Editing a minibinder against a BsuPI domain protein

The target is the intracellular proteinase inhibitor BsuPI domain-containing protein from Bacillaceae.

Target sequence: MKKWIWLLSVLMFLSACGQGANAPLSNGEGDEELEDSNWLFSVETDQLSNELVVKLAVTNNQEEASSIDFSSGQKYELVLLDENGSEVYRYSEGKMFTMALVHETFEPNDSKEFEERINIEDLPKGTYTLEAQFILAAIDGETWTEDGTFQKQVTVEIQ

Starting binder sequence: DNRRLVAKYRRGDIDFFLEEAAGGVFFIKAVRNGRPIMQSRIKPRSLDEAFERTREFIRKVLQ

In silico complex, binder last:
């Protein structure tokens, strides 16, 4: 039995029967839908002096090993937008990435972590939006079509 | 499509792509806002030469 609507036919996590109604889904708290995803993508930020420290993590949240294929040296993209929506930073700016096929197997609960430090010395204090995307080609040999699993948008206050 | 993307590079609002085609031919393309603005067709003797020609092309477009 599978109850999570964001899971496709293969990945549904649900239960019982019969039932009814209601008890549905344990109190209807939507936040838990993301916690049942096969993969977790987290983005954390911290401001240290004149840098914004961005930590990214991708975790295999399944009970079995699963593999990711990458098609280039660019594993992620970061874009920082000011309050008017103007781009003030992009991770890929001025970088050349070659198309290199890399296969990586994740055991259950394994994570891959990345850290990027963004110089914010010349940025006005205020509210910014950080857009983060993990970039992959396939999971378990199947071409990945992004559905939001590997995308995050985080509000950042630069002090 | 008979072309394979080999490398990409971004500077400002211009994206550059190095693509391999049949017969040892490569294309270097500059794209601004989704529109091609310049292209070069080259027949390098090695992949290293292809990358060097790409850097030269990038410098030319950005000057």
């Amino acid at each position: 039995m599978k109850k999570w609507i964001w899971l496709l036919s293969v990945l549904m996590f649900l239960s019982a029967c019969g039932q009814g109604a209601n008890a549905p889904l344990s109190n209807g708290e939507g936040d838990e839908e993301l916690e049942d995803s096969n993969w977790l993508f987290s983005v954390e930020t911290d401001q240290l002096s004149n840098e914004l420290v961005v930590k990214l993590a991708v975790t295999n949240n399944q009970e079995e090993a699963s593999s990711i294929d990458f098609s280039s040296g660019q594993k992620y993209e970061l874009v920082l937008l000011d309050e008017n929506g103007s781009e003030v930073y992009r991770y890929s700016e001025g970088k050349m990435f070659t198309m290199a096929l890399v296969h990586e197997t994740f055991e259950p609960n394994d994570s891959k972590e990345f850290e990027e430090r963004i110089n914010i010395e010349d940025l006005p204090k205020g509210t910014y939006t950080l857009e983060a995307q993990f970039i992959l080609a396939a999971i378990d040999g199947e071409t990945w079509t992004e559905d939001g699993t590997f995308q995050k948008q985080v509000t950042v206050e630069i002090q | 499509d008979n072309r394979r993307l080999v490398a990409k590079y971004r500077r400002g609002d211009i994206d550059f792509f190095l693509e391999e085609a049949a017969g040892g031919v490569f294309f270097i393309k500059a794209v601004r806002n989704g529109r091609p603005i310049m292209q070069s067709r080259i027949k390098p003797r090695s992949l290293d030469e292809a990358f060097e020609r790409t850097r030269e092309f990038i410098r030319k477009v950005l000057q």

All structures and effects on binding described here are computed estimates, and none has been measured.

What does Arg55Tyr do to the starting binder? Arg55, in the binder's helix, only grazes the target's Met96. The calculation favors this mutant, and it becomes the best design so far. Tyr55 rests against Met96, probably because a flat aromatic ring offers the nonpolar methionine side chain a better surface than a flexible, charged arginine does.

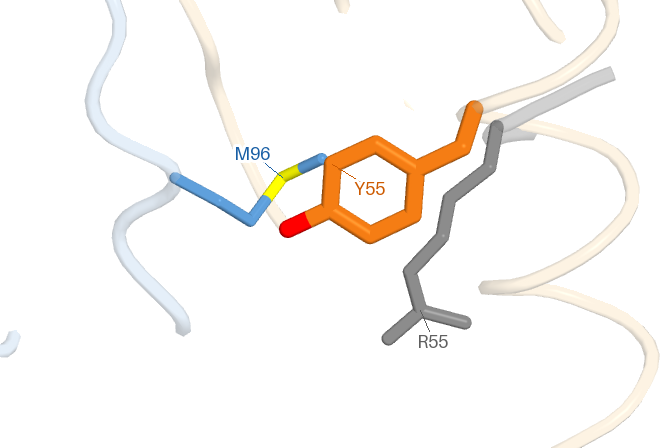
Arg55Tyr beside the target's Met96, with the old side chain in gray, the new one in orange and target residues in blue. These views use one predicted model apiece and draw its polar contacts as dashes; the text follows the consensus of the predictions, so the two can differ.

How does Lys8Tyr fare? Lys8, on the binder's first strand, hydrogen-bonds to the target's Gln74, lies against Gln74 and Phe97, and pairs its backbone with that of Phe97. The mutant ranks about the same and is not kept. Tyr8 preserves these contacts, hydrogen-bonds to the target's Ser72 and touches Ser72 and Met99, while the binder's Ala7 meets the target's Thr98. The added contacts bring no clear predicted gain.

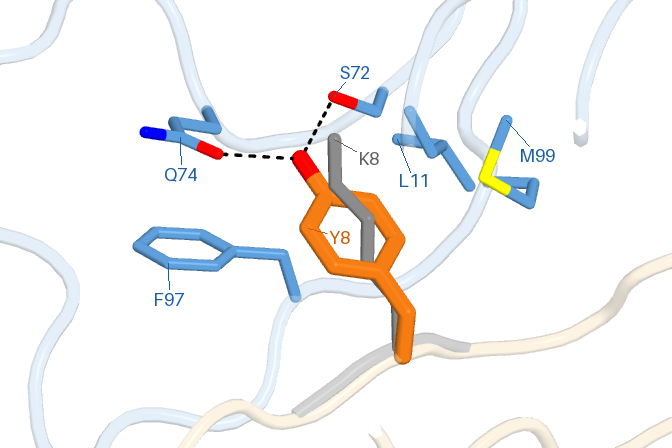
Lys8Tyr among the target's Leu11, Ser72, Gln74, Phe97 and Met99, with the old binder laid onto the new pose.

What follows from Ile58Val, which shortens a helix residue lying just within reach of the target's Met96? The calculation is indifferent, and Ile58 stays. Valine has no lasting contact with the target, although the binder's Thr54 now leans on Met96. The light touch of isoleucine seems dispensable.

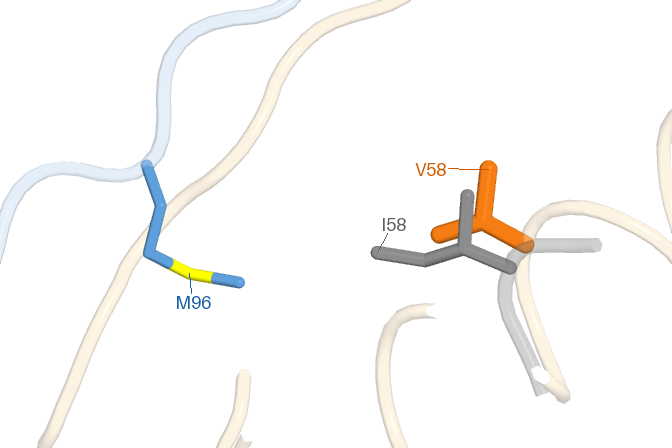
Ile58Val near the target's Met96.

Does Asn2Pro matter, in a loop at the binder's start where asparagine has no regular target contact? Predicted stability is essentially unchanged, so the edit is set aside. Proline also stays clear of the target, and its rigid ring appears to be tolerated here.

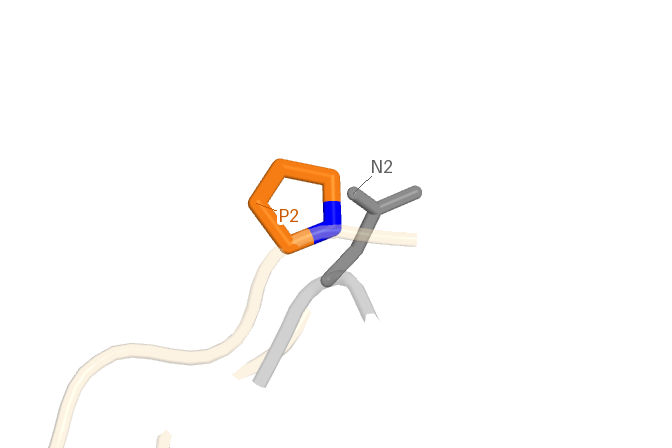
Asn2Pro, with no target residue close enough to draw.

What is the effect of Leu5Val/Tyr55Arg? Leu5, on the binder's first strand, sits against the target's Met99, and Tyr55 against its Met96. The pair is predicted to destabilize the complex and is dropped. Val5 still reaches Met99, but Arg55 only brushes Met96, and the binder's Phe51 leaves the target's Thr98. Undoing the earlier tyrosine gain could account for the result, so valine's own effect remains unknown.

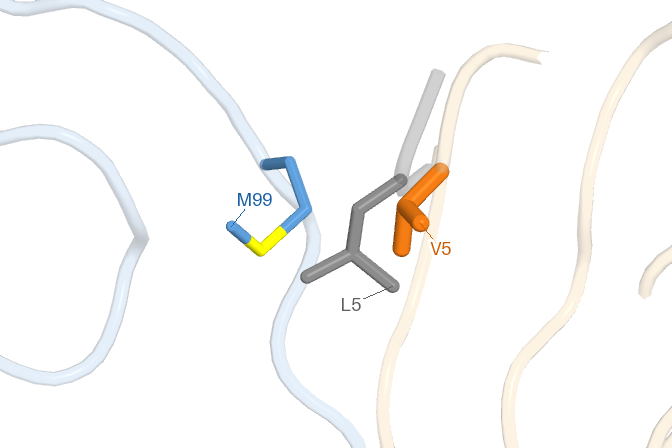
Leu5Val beside the target's Met99.

What about Lys8Tyr/Arg11Lys, both on the first strand? Lys8 contacts the target's Gln74 and Phe97 as before, and Arg11 forms a salt bridge with the target's Glu93. This mutant ranks better, and both edits are carried forward. Tyr8 hydrogen-bonds to the target's Ser72 and Gln74, lies against Ser72, Phe97 and Met99, and keeps the backbone pairing. The binder's Ala7 again meets the target's Thr98. Lys11 gives up the salt bridge and only skims Glu93 and Gly94.

A ring tipped with a hydroxyl suits this partly polar, partly greasy patch, yet Lys8Tyr alone made no difference. The gain may come from Lys11 or from the combination, and the contacts do not settle which.

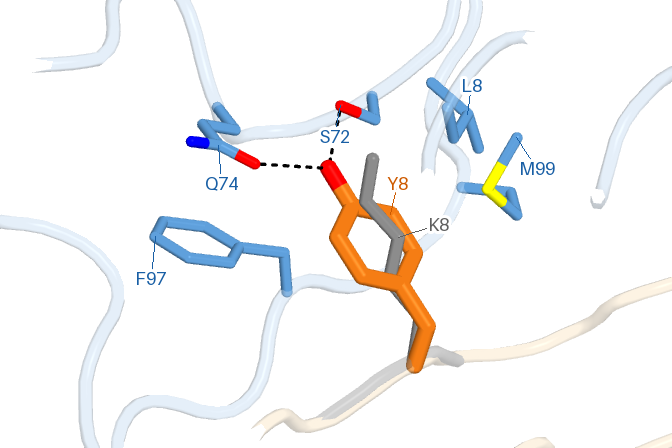
Lys8Tyr near the target's Leu8, Ser72, Gln74, Phe97 and Met99, with the old binder laid onto the new pose.

How does the complex respond to Arg10Tyr/Glu19Phe? The binder's Arg10 makes a backbone hydrogen bond with the target's Gly94 and lies near the target's Arg90, which is also positive. Glu19, on the binder's second strand, has no consistent target contact. The calculation strongly disfavors the mutant, and it is discarded. Tyr10 keeps the backbone bond and rests on the target's Glu93, while Phe19 finds no partner. The binder shifts, bringing its Lys11 against Gly94 but parting its Tyr8 from Ser72 and its Ala7 from Thr98. That shift may explain the loss, though either edit could be responsible.

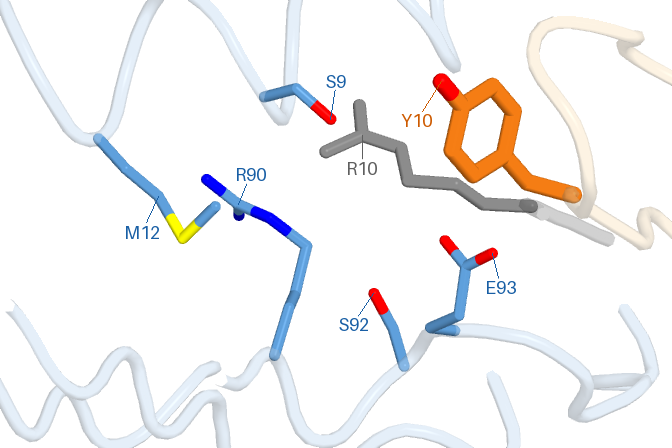
Arg10Tyr near the target's Ser9, Met12, Arg90, Ser92 and Glu93.

Where does Glu19Asn rank, as a lone edit to that glutamate with no firm target contact? It ranks worse, and Glu19 is retained. Asparagine makes no lasting contact either, so the interface gives no explanation. The glutamate's charge or its place in the binder's own fold may matter.

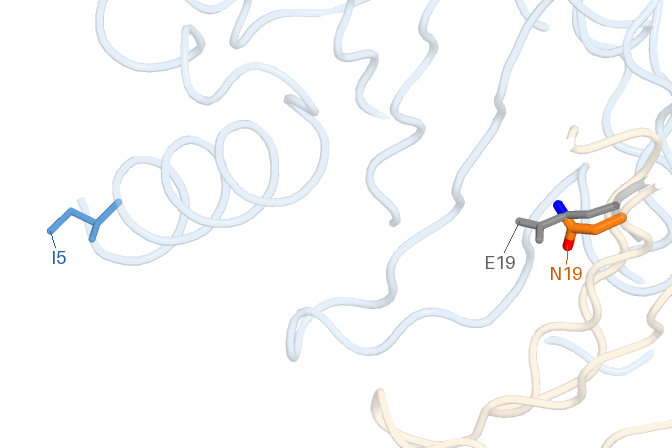
Glu19Asn with the target's Ile5 nearby.

What happens with Arg10Gln, which puts a neutral side chain on the residue that neighbors the target's Arg90 and bonds through its backbone to Gly94? The mutant is predicted to destabilize the complex greatly and is not adopted. No reliable binding arrangement emerges, so its contacts cannot be read. Removing a like charge might seem helpful, but arginine apparently supplies something that outweighs any repulsion.

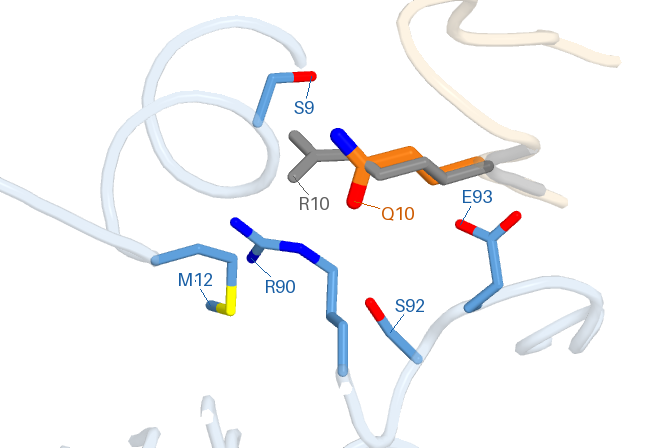
Arg10Gln near the target's Ser9, Met12, Arg90, Ser92 and Glu93, with the mutant laid onto the earlier design's pose.

How is Phe51Leu received? In the best design so far, this helix phenylalanine lies against the target's Met96 and Thr98. The edit is predicted to stabilize the complex and is kept. Leu51 touches only Thr98. A smaller nonpolar side chain may fit more comfortably between the helix and the target, although the contacts alone do not show why it helps.

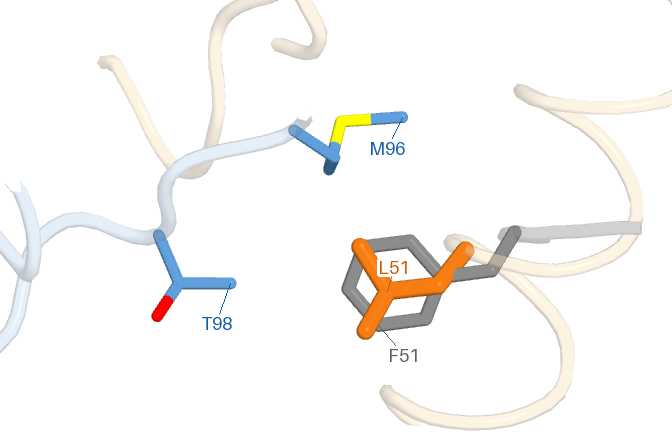
Phe51Leu beside the target's Met96 and Thr98.

What comes of Lys29Asp/Leu51Phe? Lys29, on the binder's third strand, has no sustained target contact, while Leu51 rests on the target's Thr98. The ranking hardly moves, and neither edit is taken up. Asp29 grazes the target's Trp4, Phe51 touches Thr98, and the binder's Thr54 loses the target's Met96. Either aspartate offsets the return of phenylalanine, or the preference for leucine is not a firm one.

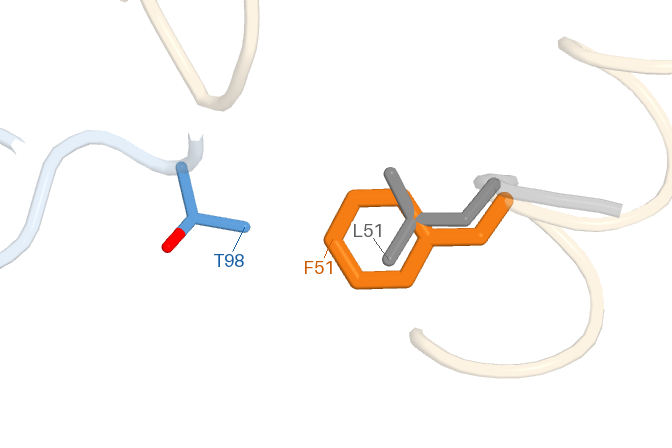
Leu51Phe beside the target's Thr98.

What does the calculation make of Arg10Gly? The binder's Arg10 lies against the target's Arg90 and keeps its backbone bond to Gly94. The mutant ranks far worse, so arginine stays. The binder has no dependable predicted placement. Glycine removes the side chain and makes a strand more flexible, but glutamine fared badly too, which points to the missing arginine as the shared cause.

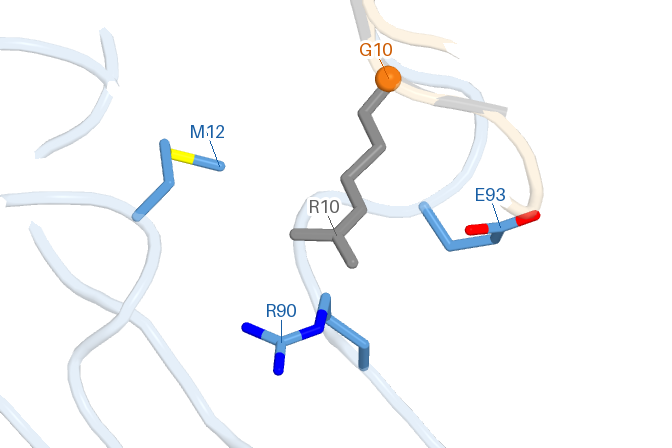
Arg10Gly near the target's Met12, Arg90 and Glu93, with the mutant laid onto the earlier design's pose.

Does Gln39Glu change anything on the binder's fourth strand, where glutamine has no regular target contact? It is favored by the calculation and joins the best design so far. Glu39 does not engage the target either, leaving the gain unexplained by contacts. The added negative charge might act at a distance or within the binder.

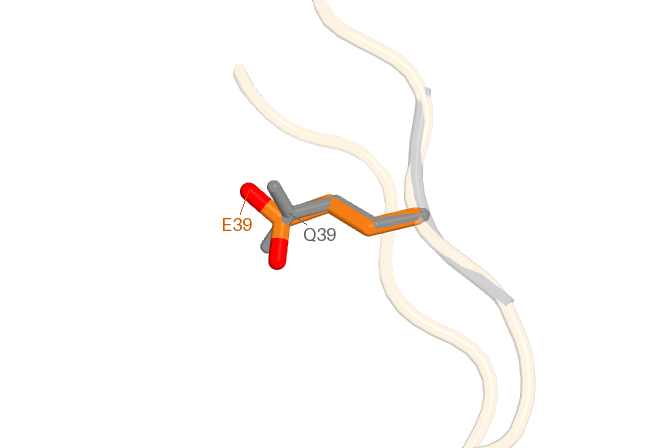
Gln39Glu, with the old binder laid onto the new pose and no target residue close enough to draw.

And Pro36Val, on the same strand, at another residue with no lasting target contact? This mutant ranks level with the best design so far and is passed over. The binder shifts its position, but Val36 stays off the target. Valine generally suits strands better than proline does, yet that brings no predicted benefit here.

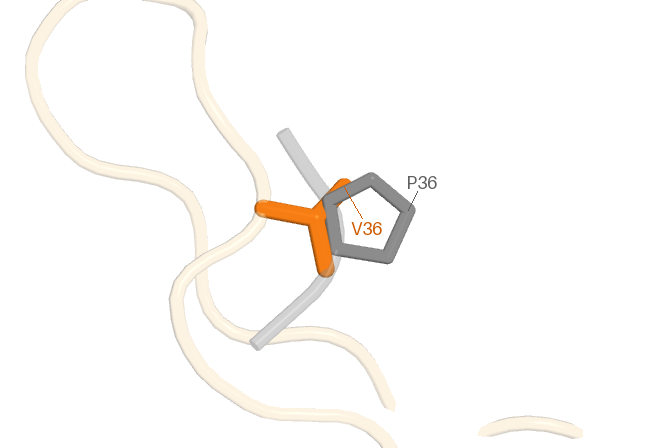
Pro36Val, with no target residue close enough to draw.

How does Arg10Gly fare now that the binder carries Glu39? Arg10 still lies against the target's Arg90 and bonds to the Gly94 backbone. Once more the mutant is heavily disfavored and rejected. Gly10 retains the backbone bond, but the binder moves, and its Tyr8 loses all contact with the target's Ser72 as well as its hydrogen bond to Gln74. This suggests that the arginine side chain helps seat the strand in a way that backbone pairing alone cannot.

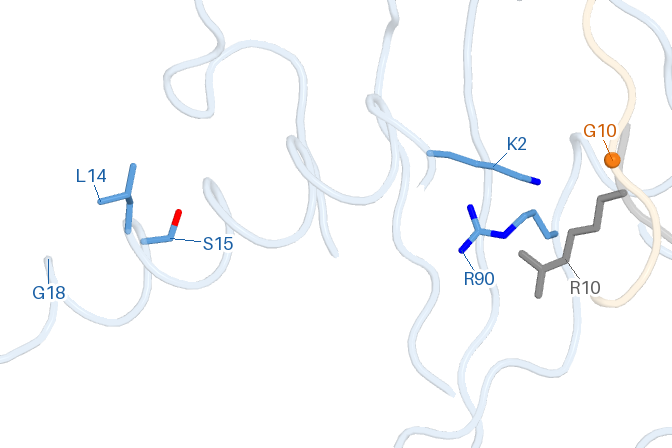
Arg10Gly near the target's Lys2, Leu14, Ser15, Gly18 and Arg90.

What does Asn2Pro do in this background, where the loop asparagine still has no consistent target contact? The calculation shows no real preference, and Asn2 remains. The binder's placement changes, but proline again finds nothing to hold, so this position seems to contribute little.

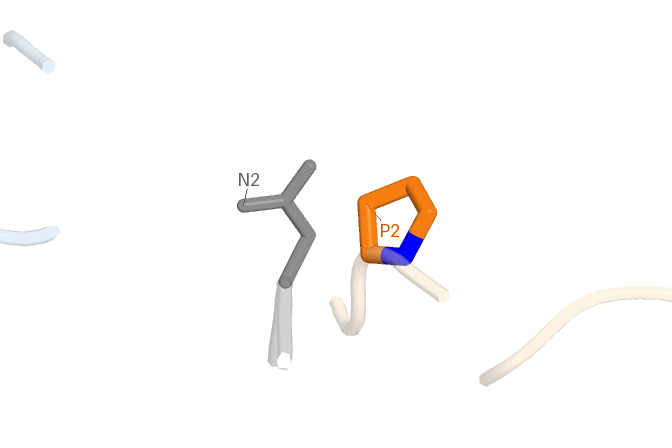
Asn2Pro, with no target residue near enough to show.

What is the result of Tyr8Lys/Tyr55Arg? The binder's Tyr8 lies against the target's Leu11, Ser72, Phe97 and Met99 and hydrogen-bonds to Ser72 and Gln74, while Tyr55 rests on Met96. Together the edits are predicted to destabilize the complex, and both tyrosines stay. Lys8 holds on to Gln74, Phe97 and Met99, including the backbone pairing, but loses Leu11 and Ser72. Arg55 scarcely reaches Met96, and the binder's Thr54 lets go of it. Poorer packing around Met96 fits the earlier results at position 55, but the share owed to position 8 cannot be separated.

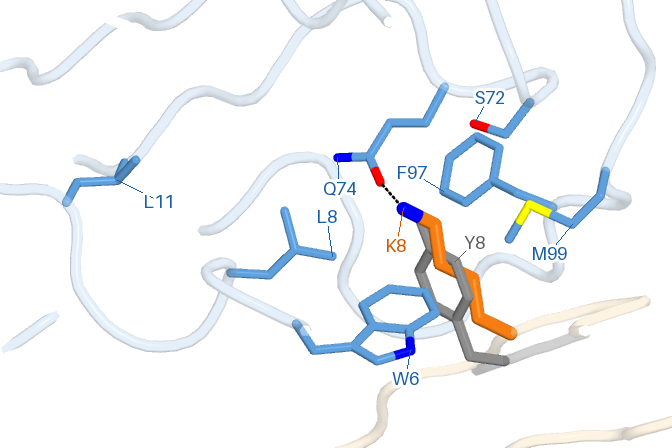
Tyr8Lys among the target's Trp6, Leu8, Leu11, Ser72, Gln74, Phe97 and Met99.

Is there any effect from Glu52Ala, at a helix residue with no firm target contact? The predicted stability is much the same, and the edit is left out. Ala52 makes no contact either, and since both residues suit a helix, the fold probably accepts either.

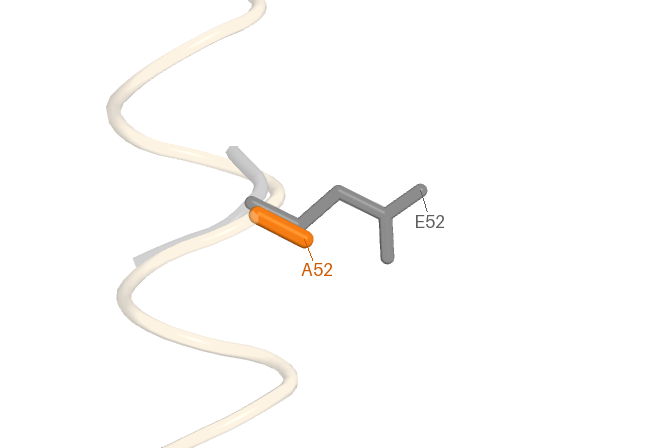
Glu52Ala, with no target residue close enough to draw.

How does Met38Arg/Asp48Glu compare? Neither Met38, on the binder's fourth strand, nor Asp48, in its helix, has a sustained target contact. The mutant ranks alongside the best design so far and does not replace it. Both new side chains also stay off the target, which probably explains the lack of change.

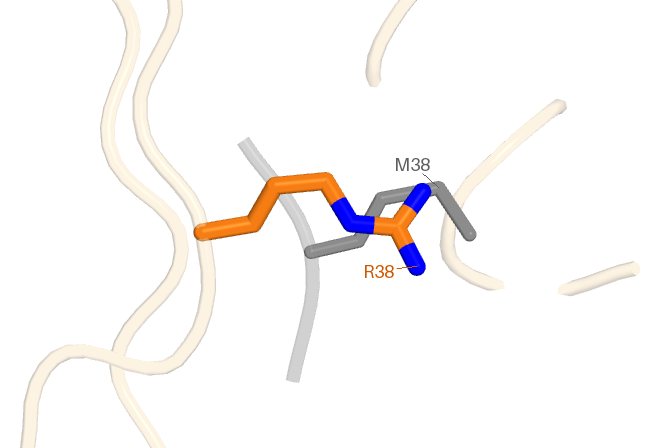
Met38Arg, with no target residue close enough to draw.

The best design overall carries Lys8Tyr/Arg11Lys/Gln39Glu/Phe51Leu/Arg55Tyr. It ranks far better than the starting binder, and its interface is predicted with confidence.

Final binder sequence: DNRRLVAYYRKGDIDFFLEEAAGGVFFIKAVRNGRPIMESRIKPRSLDEALERTYEFIRKVLQ

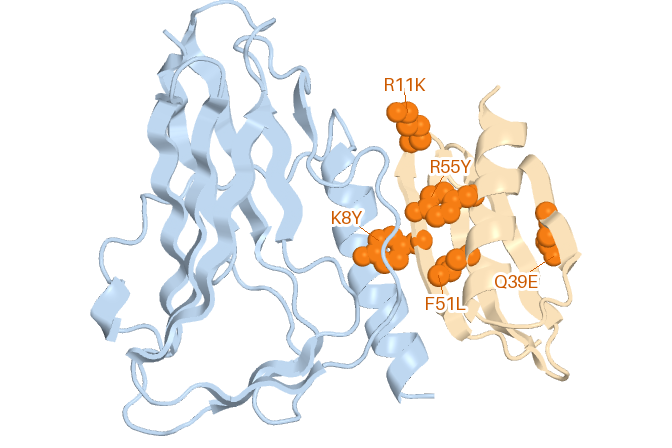
The whole final complex, with the target in pale blue, the binder in pale orange and the side chains that differ from the start as orange spheres.

For this target, the predictions favor a binder strand running along the target's loop from Glu93 to Met99, with backbone hydrogen bonds from the binder's Val6, Tyr8 and Arg10 to Met99, Phe97 and Gly94. The binder's Ala7 and Tyr9 add packing along that loop. At the edge of the site, the binder's Arg3, Arg4 and Leu5 meet the target's Trp4, and its Phe17 meets Leu11, though no mutant isolates their value.

At binder position 8, the favored design has a tyrosine that joins nonpolar packing to hydrogen bonds with the target's Ser72 and Gln74, but its predicted gain appears only together with Lys11. On the binder's helix, the calculation prefers an aromatic ring at position 55 against the target's Met96 and, less firmly, leucine at position 51 against Thr98. It also prefers glutamate at binder positions 19 and 39, for reasons the contacts do not reveal. The predictions argue against arginine at position 55 and, most strongly, against replacing the binder's Arg10, despite its closeness to the target's Arg90.